The target is a bacterial endonuclease, with the following sequence: MMKVYVLQSEKDGSQYVGMSNDTQRRLKEHNRGSVRSTKSKLPWKKIYEEKYENRIEARKREKYLKSAAGRRFRKTLGD

The binder is an antibody Fv, made of heavy-chain (HC) and light-chain (LC) variable domains, and its starting sequence is: VH: QVQLVQSGAEVKKPGASVKVSCKASGYNFIDHVIHWVRQAPGQGLEWMGRIIPLNGDTKYAPRLQDRVTMTRDTSTSTVYMELSSLRSEDTAVYYCARIRQFGGAYWGQGTTVTVSS VL: DVVMTQSPLSLPVTLGQPASISCKSSQSVDPDFVANSLNWFQQRPGQSPRRLIYWISRRASGVPDRFSGSGSGTDFTLKISRVEAEDVGVYYCMQRVGWTLTFGQGTRLEIK

Co-folded model of the target and the binder:
Amino acid sequence: MMKVYVLQSEKDGSQYVGMSNDTQRRLKEHNRGSVRSTKSKLPWKKIYEEKYENRIEARKREKYLKSAAGRRFRKTLGD
Amino acid sequence: QVQLVQSGAEVKKPGASVKVSCKASGYNFIDHVIHWVRQAPGQGLEWMGRIIPLNGDTKYAPRLQDRVTMTRDTSTSTVYMELSSLRSEDTAVYYCARIRQFGGAYWGQGTTVTVSS
Amino acid sequence: DVVMTQSPLSLPVTLGQPASISCKSSQSVDPDFVANSLNWFQQRPGQSPRRLIYWISRRASGVPDRFSGSGSGTDFTLKISRVEAEDVGVYYCMQRVGWTLTFGQGTRLEIK
Repeated sequence: MMKVYVLQSEKDGSQYVGMSNDTQRRLKEHNRGSVRSTKSKLPWKKIYEEKYENRIEARKREKYLKSAAGRRFRKTLGD
Repeated sequence: QVQLVQSGAEVKKPGASVKVSCKASGYNFIDHVIHWVRQAPGQGLEWMGRIIPLNGDTKYAPRLQDRVTMTRDTSTSTVYMELSSLRSEDTAVYYCARIRQFGGAYWGQGTTVTVSS
Repeated sequence: DVVMTQSPLSLPVTLGQPASISCKSSQSVDPDFVANSLNWFQQRPGQSPRRLIYWISRRASGVPDRFSGSGSGTDFTLKISRVEAEDVGVYYCMQRVGWTLTFGQGTRLEIK
């Protein structure tokens, strides 16, 4: 079971899209500064997640959320 | 400033339908979710559902999902809530609302719908 | 389905005295997940509701600091440190899970 998740930085409001089978653990890794791409904008909060049965479907959704159309969708997550 | 302005009061007979409008202004309409919440006389708030104006996606409260339909018109920045097969217990004030995850919330002024024989 | 239970349902208070409203949820709130959050709304007589508190304890813009929210897990509290006449109305807790909202029954605050 894979999850696609979105984090939002409490520092500047920027967003990060990722995949994990354990988003609680992964959020802790981000907030410990263990992830290069996110450590400069600590702390982070999870604002969205979706469950997928396999990695292939999760990857398709992750790619969508990183696209221009996905960025427009991610604006609604502040609601 | 953000405003949500709703259509006027309605009086309906049992079995009829009602369609309430909510016109948004003061923000980018397609970027923000609109919820519908109703309140029967002397009762609490009941969530009815929400619509995402960006793509028209909806989710309804299970208790109402067979009778409620929400739509939007992006050209007029307006959302609609239609409730069919009305019953006397559907008598309520109907609110549209933009309820943010952060900060405040914006509510329409409410639309009174009275269902009586 | 999430069930939100408030107590008391009726709360008469003397002007200037503190007030406290309890809210219990059937589903735990995650303080690190914005789409699983606890909110408080106020509805004054004849008016639309307004948000007082979001994310358990953060005051919305323009809300006086005499209002505070606290709690964790399934148990949450709204406190008014010193009740004023303008605080008369009904208070609702609400849990947000994604874009699904669940309100408590409401607590009617009155000045005695």

The site on the target combines a strand, Lys45 to Glu49, with a helix bearing Arg72, Phe73, Lys75, Thr76 and Leu77, which runs into the terminal residues Gly78 and Asp79. Glu10, Gln24 and Leu27 complete it. Numbering is sequential along each chain, and binder residues are marked HC or LC, while unmarked residues belong to the target. All structures and binding effects described here are computed, not measured.

Initially, the first LC loop lies along the strand, while HC His32, HC Val33, HC Gln101 and LC Arg96 gather around Asp79. Each trial is made from, and compared with, the working design, meaning the best one so far.

The first trial combines LC Pro31Tyr with LC Arg96Gln, and the variant is predicted to bind worse. Beforehand, the backbone of LC Pro31 hydrogen-bonds to Lys45, and LC Arg96 bonds to the backbone of Asp79. The variant cannot be placed reliably on the target, so its contacts are unknown. Losing either the rigidity of proline or a positive charge near the acidic terminus could be responsible.

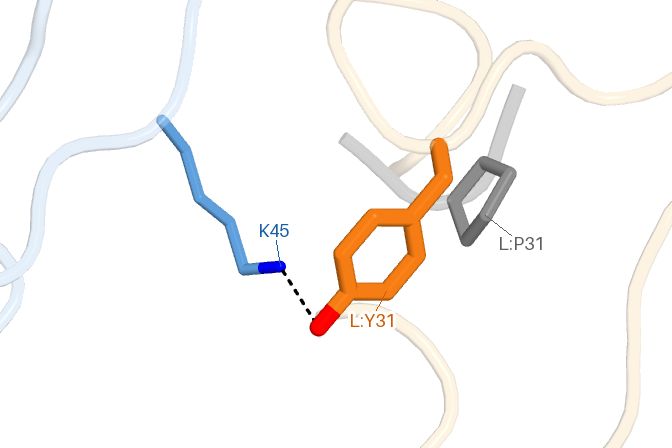
LC Pro31Tyr beside Lys45, with the old side chain in gray, the new one in orange and the target in blue. Here and below, any dashes link polar atoms that lie close in one sampled model; the text goes by what most predictions agree on, which may be fewer bonds.

HC Asn55Asp leaves the ranking about the same. At this position in the second HC loop, neither the amide nor the acid keeps any lasting contact with the target, which may be why the added charge matters little. The mutation is not retained.

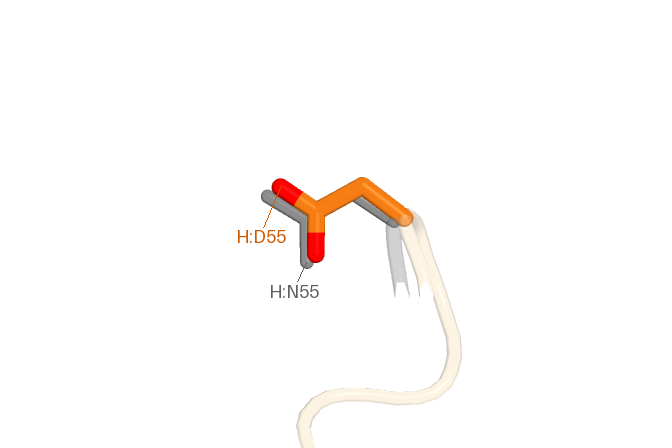
HC Asn55Asp, with the old binder overlaid on the new pose and no target residue near enough to draw.

With LC Val34Pro, predicted binding is again essentially unchanged. Valine rests against Lys45 and Ile47 and shares a backbone hydrogen bond with Lys46, whereas proline, which has no amide hydrogen, only grazes all three. LC Asp32 also loses its contacts with Leu27 and Lys46. New contacts from the third HC loop to Lys45, Ile47 and Asp79 may offset these losses. The working design keeps valine.

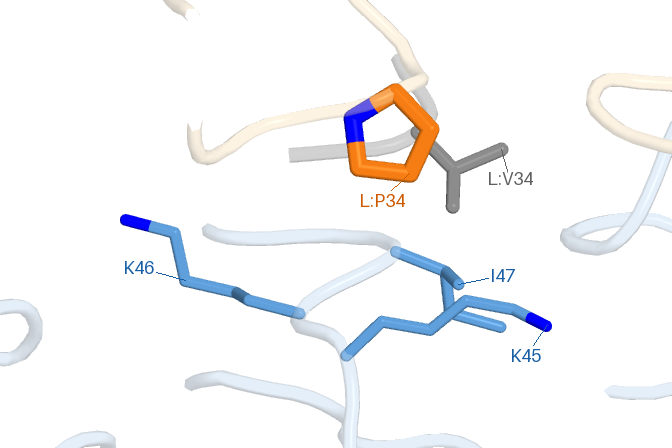
LC Val34Pro next to Lys45, Lys46 and Ile47.

Made together, HC Asp31Ser and LC Arg96His come out behind in the prediction. They replace an acid lying against Lys75 and the arginine that reaches the Asp79 backbone, and no dependable model of the new complex emerges. Both trials that remove LC Arg96 fare worse, suggesting that its long, positive side chain suits the terminus, although neither tests it alone.

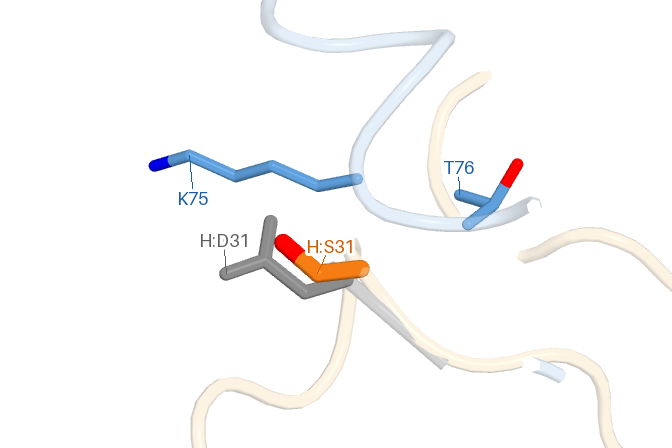
HC Asp31Ser near Lys75 and Thr76, with the variant overlaid on the earlier design's pose.

HC Leu54Asp ranks about level with the working design. Leucine lies against Phe73 in the helix, while aspartate gives up that contact and merely brushes Arg72. Elsewhere, the gains include a salt bridge from HC Arg100 to Asp79, but LC Asp32 loses its backbone bond to Lys46. These changes may cancel, and the starting sequence stays in place.

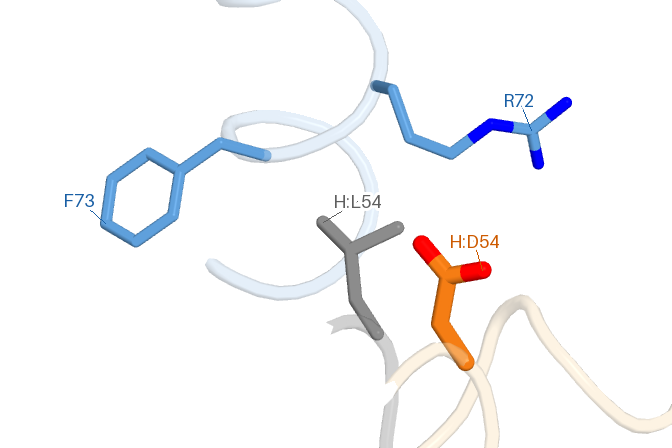
HC Leu54Asp beside Arg72 and Phe73.

The pairing of LC Asp32Asn and LC Arg58Gln is expected to leave affinity much as it is. Asparagine preserves the contact with Leu27 and the backbone bond to Lys46, neither of which requires a charge. Glutamine loses the arginine's salt bridge to Glu10, but also removes a positive charge from the vicinity of Lys45, so an attraction and a repulsion may disappear together. Neither mutation is carried forward.

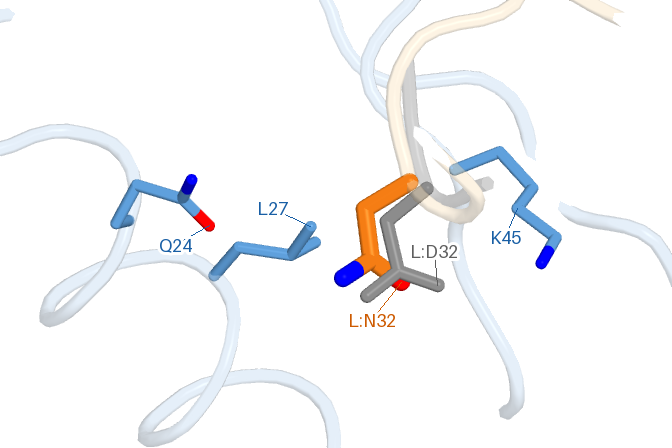
LC Asp32Asn with Gln24, Leu27 and Lys45.

LC Val34Ala is predicted to bind better. Alanine keeps the backbone bond to Lys46 and the contact with Ile47, although in this model it no longer leans on Lys45. Since it adds no interaction, one plausible reading is that a small, unbranched side chain fits more easily where the two backbones meet, without disrupting their pairing as proline does. This variant becomes the working design.

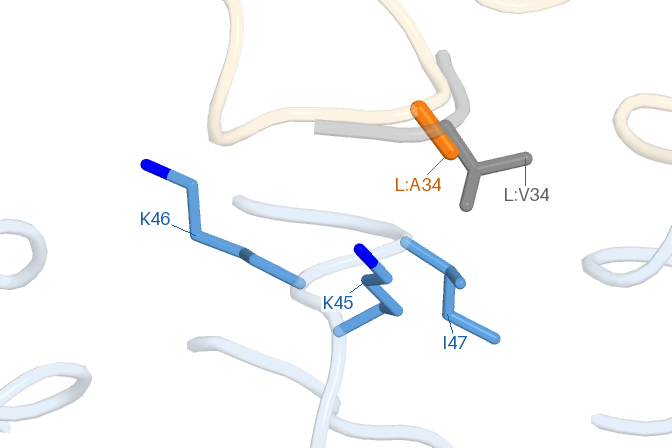
LC Val34Ala alongside Lys45, Lys46 and Ile47.

The next trial introduces LC Phe33Tyr and LC Trp99Arg, and it comes out ahead in the prediction. Like phenylalanine, tyrosine lies along Lys46 to Glu49, but its hydroxyl adds a hydrogen bond to the Glu49 backbone. In the third LC loop, tryptophan covers Thr76 and Leu77 and bonds to the Asp79 backbone, whereas arginine bonds to both the backbone and side chain of Thr76. A positive hydrogen-bond donor generally suits the exposed carbonyls at the end of a helix. The benefit cannot be apportioned from this trial, and both mutations are kept.

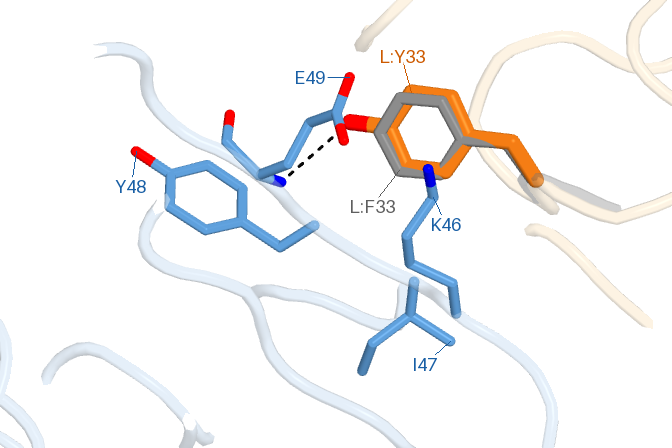
LC Phe33Tyr along Lys46, Ile47, Tyr48 and Glu49.

Restoring valine through LC Ala34Val is expected to reduce affinity sharply. In this background, both residues touch Lys45 and Ile47 and make the backbone bond to Lys46, so the contacts do not explain the drop. Crowding by the branched side chain is a possibility, consistent with the earlier comparison of these two residues. Alanine stays.

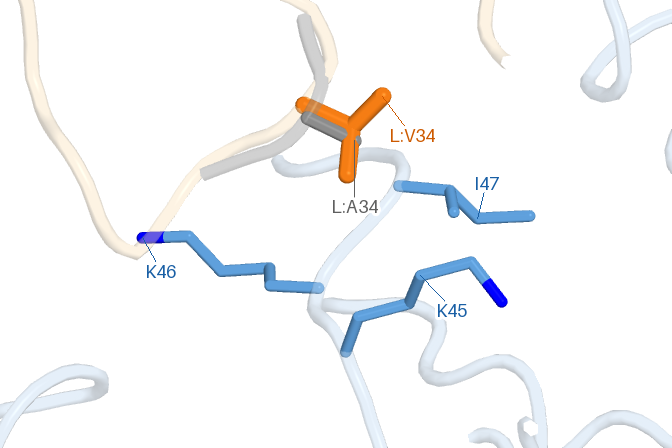
LC Ala34Val alongside Lys45, Lys46 and Ile47.

A variant carrying HC Leu54Gln and HC Phe102Arg is expected to be a stronger binder. In the working design, HC Leu54 sits against Arg72 and Thr76. Glutamine maintains the Thr76 contact and adds a hydrogen bond to the Arg72 backbone, perhaps because it offers both reach and a donor group, which the aspartate tried earlier lacks. HC residue 102 remains peripheral, exchanging faint contact with Gln8 and Gly78 for faint contact with Glu10, whose charge may favor arginine. Either mutation could account for the gain, and both enter the working design.

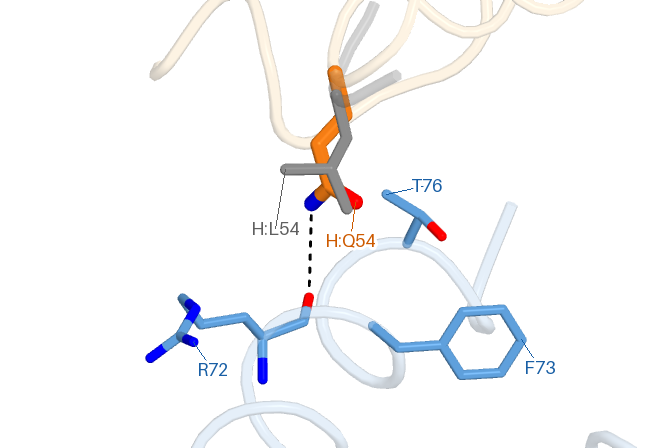
HC Leu54Gln beside Arg72, Phe73 and Thr76.

LC Arg99Asp ranks lower. The arginine at this stage bonds to the Thr76 side chain and to the backbones of Thr76 and Asp79. Aspartate makes none of these bonds and scarcely reaches Asp79, and HC Val33 loses its own backbone bond to that residue. A short, negative side chain is probably a poor match for carbonyl oxygens and an acidic terminus, and arginine is retained.

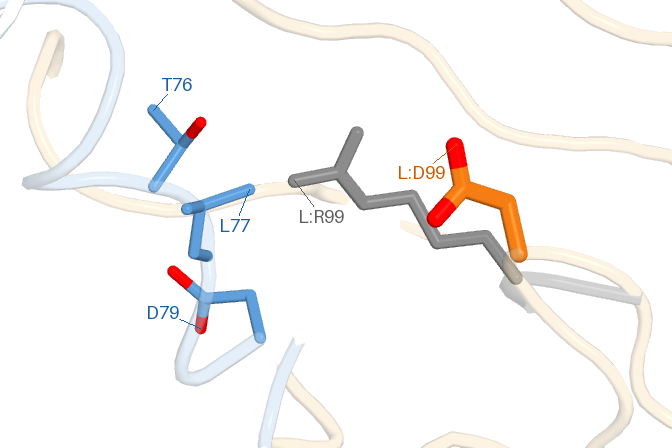
LC Arg99Asp with Thr76, Leu77 and Asp79.

When HC Gln101Gly is combined with LC Trp55Gln, the design is predicted to bind far worse. HC Gln101 spans the two parts of the site, bonding to the backbones of Ile47 and Leu77 while its own backbone pairs with Gly78. LC Trp55 lays its ring against Glu10 and Lys45. The variant yields no trustworthy pose and is set aside. Losing the bridging amide, loosening the loop with glycine and removing the broad aromatic surface could each contribute.

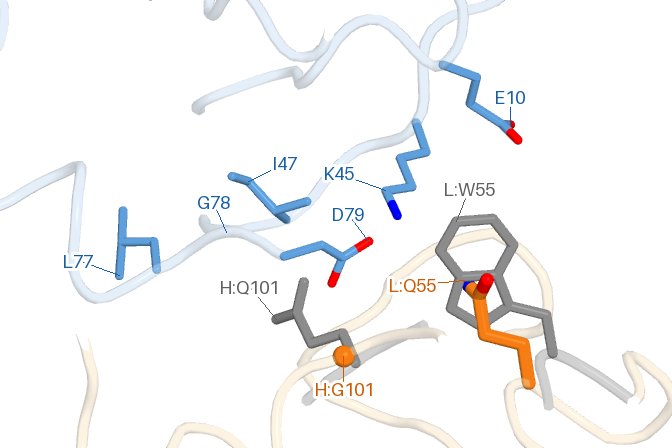
HC Gln101Gly and LC Trp55Gln among Glu10, Lys45, Ile47, Leu77, Gly78 and Asp79.

On its own, HC Gln101Tyr is expected to give a weaker binder. Tyrosine keeps the backbone pairing with Gly78 and presses against Ile47 and Leu77 to Asp79, but the side-chain hydrogen bonds to Ile47 and Leu77 vanish. LC Tyr33 also loses its hold on Glu49. Broader packing apparently does not replace the bonds of a well-placed amide, and glutamine remains.

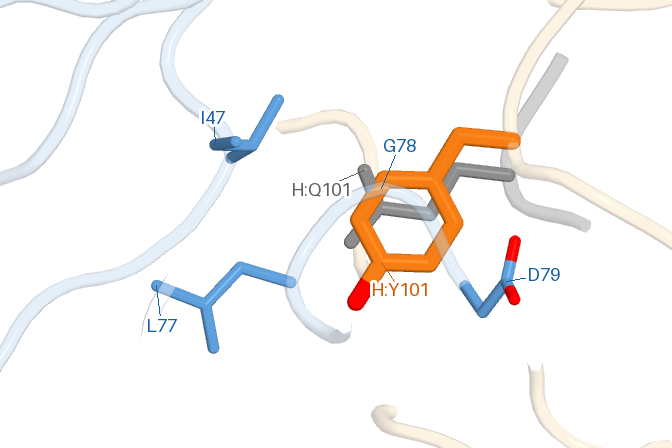
HC Gln101Tyr near Ile47, Leu77, Gly78 and Asp79.

The double reversion HC Arg102Phe and LC Tyr33Phe comes out behind in the prediction. LC Phe33 still covers Lys46 to Glu49, but cannot bond to the Glu49 backbone. HC Phe102 only skims Gln8 and Gly78, much as arginine skims Glu10. The missing hydroxyl is the more visible explanation, though an effect of the lost charge cannot be excluded. Neither reversion is adopted.

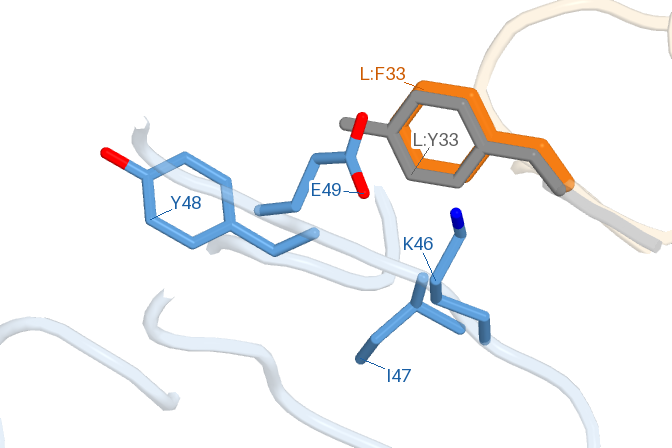
LC Tyr33Phe along Lys46, Ile47, Tyr48 and Glu49.

HC Ile52Trp together with HC Gln101Arg ranks far lower. Tryptophan settles against Thr76, which isoleucine hardly reaches, while arginine keeps the bonds to Leu77 and Gly78 but loses Ile47. The bonds from HC Gln54 to Arg72 and from LC Tyr33 to Glu49 also disappear. New interactions, including a salt bridge between HC Asp31 and Lys75, do not make up the difference. The two larger side chains may shift the binder on the site, but their effects cannot be separated.

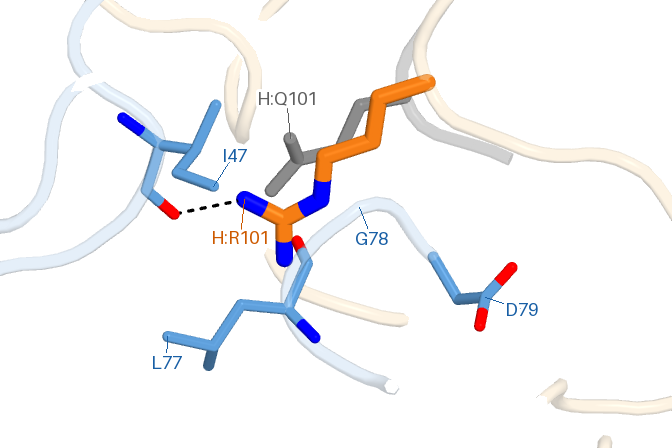
HC Gln101Arg near Ile47, Leu77, Gly78 and Asp79.

The best design overall is therefore the working design carrying HC Leu54Gln, HC Phe102Arg, LC Phe33Tyr, LC Val34Ala and LC Trp99Arg. It is predicted to bind far better than the start, and its interface is modelled with confidence. Its sequence is: VH: QVQLVQSGAEVKKPGASVKVSCKASGYNFIDHVIHWVRQAPGQGLEWMGRIIPQNGDTKYAPRLQDRVTMTRDTSTSTVYMELSSLRSEDTAVYYCARIRQRGGAYWGQGTTVTVSS VL: DVVMTQSPLSLPVTLGQPASISCKSSQSVDPDYAANSLNWFQQRPGQSPRRLIYWISRRASGVPDRFSGSGSGTDFTLKISRVEAEDVGVYYCMQRVGRTLTFGQGTRLEIK

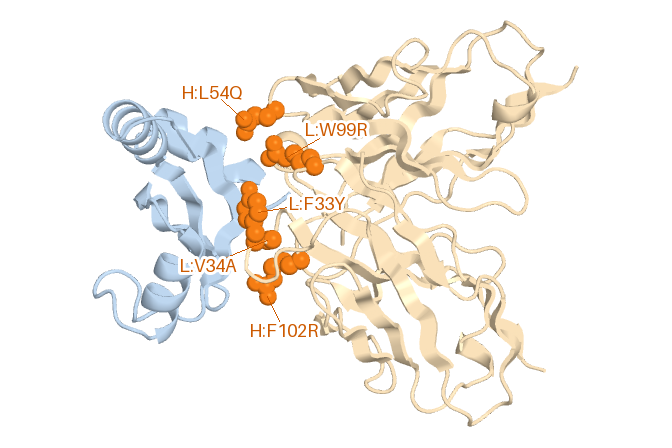
The whole final complex, with the target in pale blue, the binder in pale orange and the side chains that differ from the start as orange spheres.

Taken together, the predictions favor a binder that hydrogen-bonds to the target's backbone at both the strand and the end of the helix. Along the strand, they prefer a small residue capable of backbone pairing at LC 34, the best-isolated result, and probably an aromatic ring with a hydroxyl at LC 33. At the helix and terminus, they favor long donors, namely arginine at LC 99 and, on evidence from paired mutations, arginine at LC 96 and glutamine at HC 54. Glutamine at HC 101 links the two regions. HC His32, HC Val33 and HC Arg100 also hold Asp79 in the model but are untested, and the separate contributions of LC Trp55 and HC Arg102 are unresolved.

The predictions argue against valine or proline in place of alanine at LC 34, an acid at LC 99 and tyrosine at HC 101. Glycine or arginine at HC 101 and replacements of LC Arg96 also appear unfavorable, though each is seen only alongside another mutation. On this site, well-placed donors generally appear to count for more than added bulk.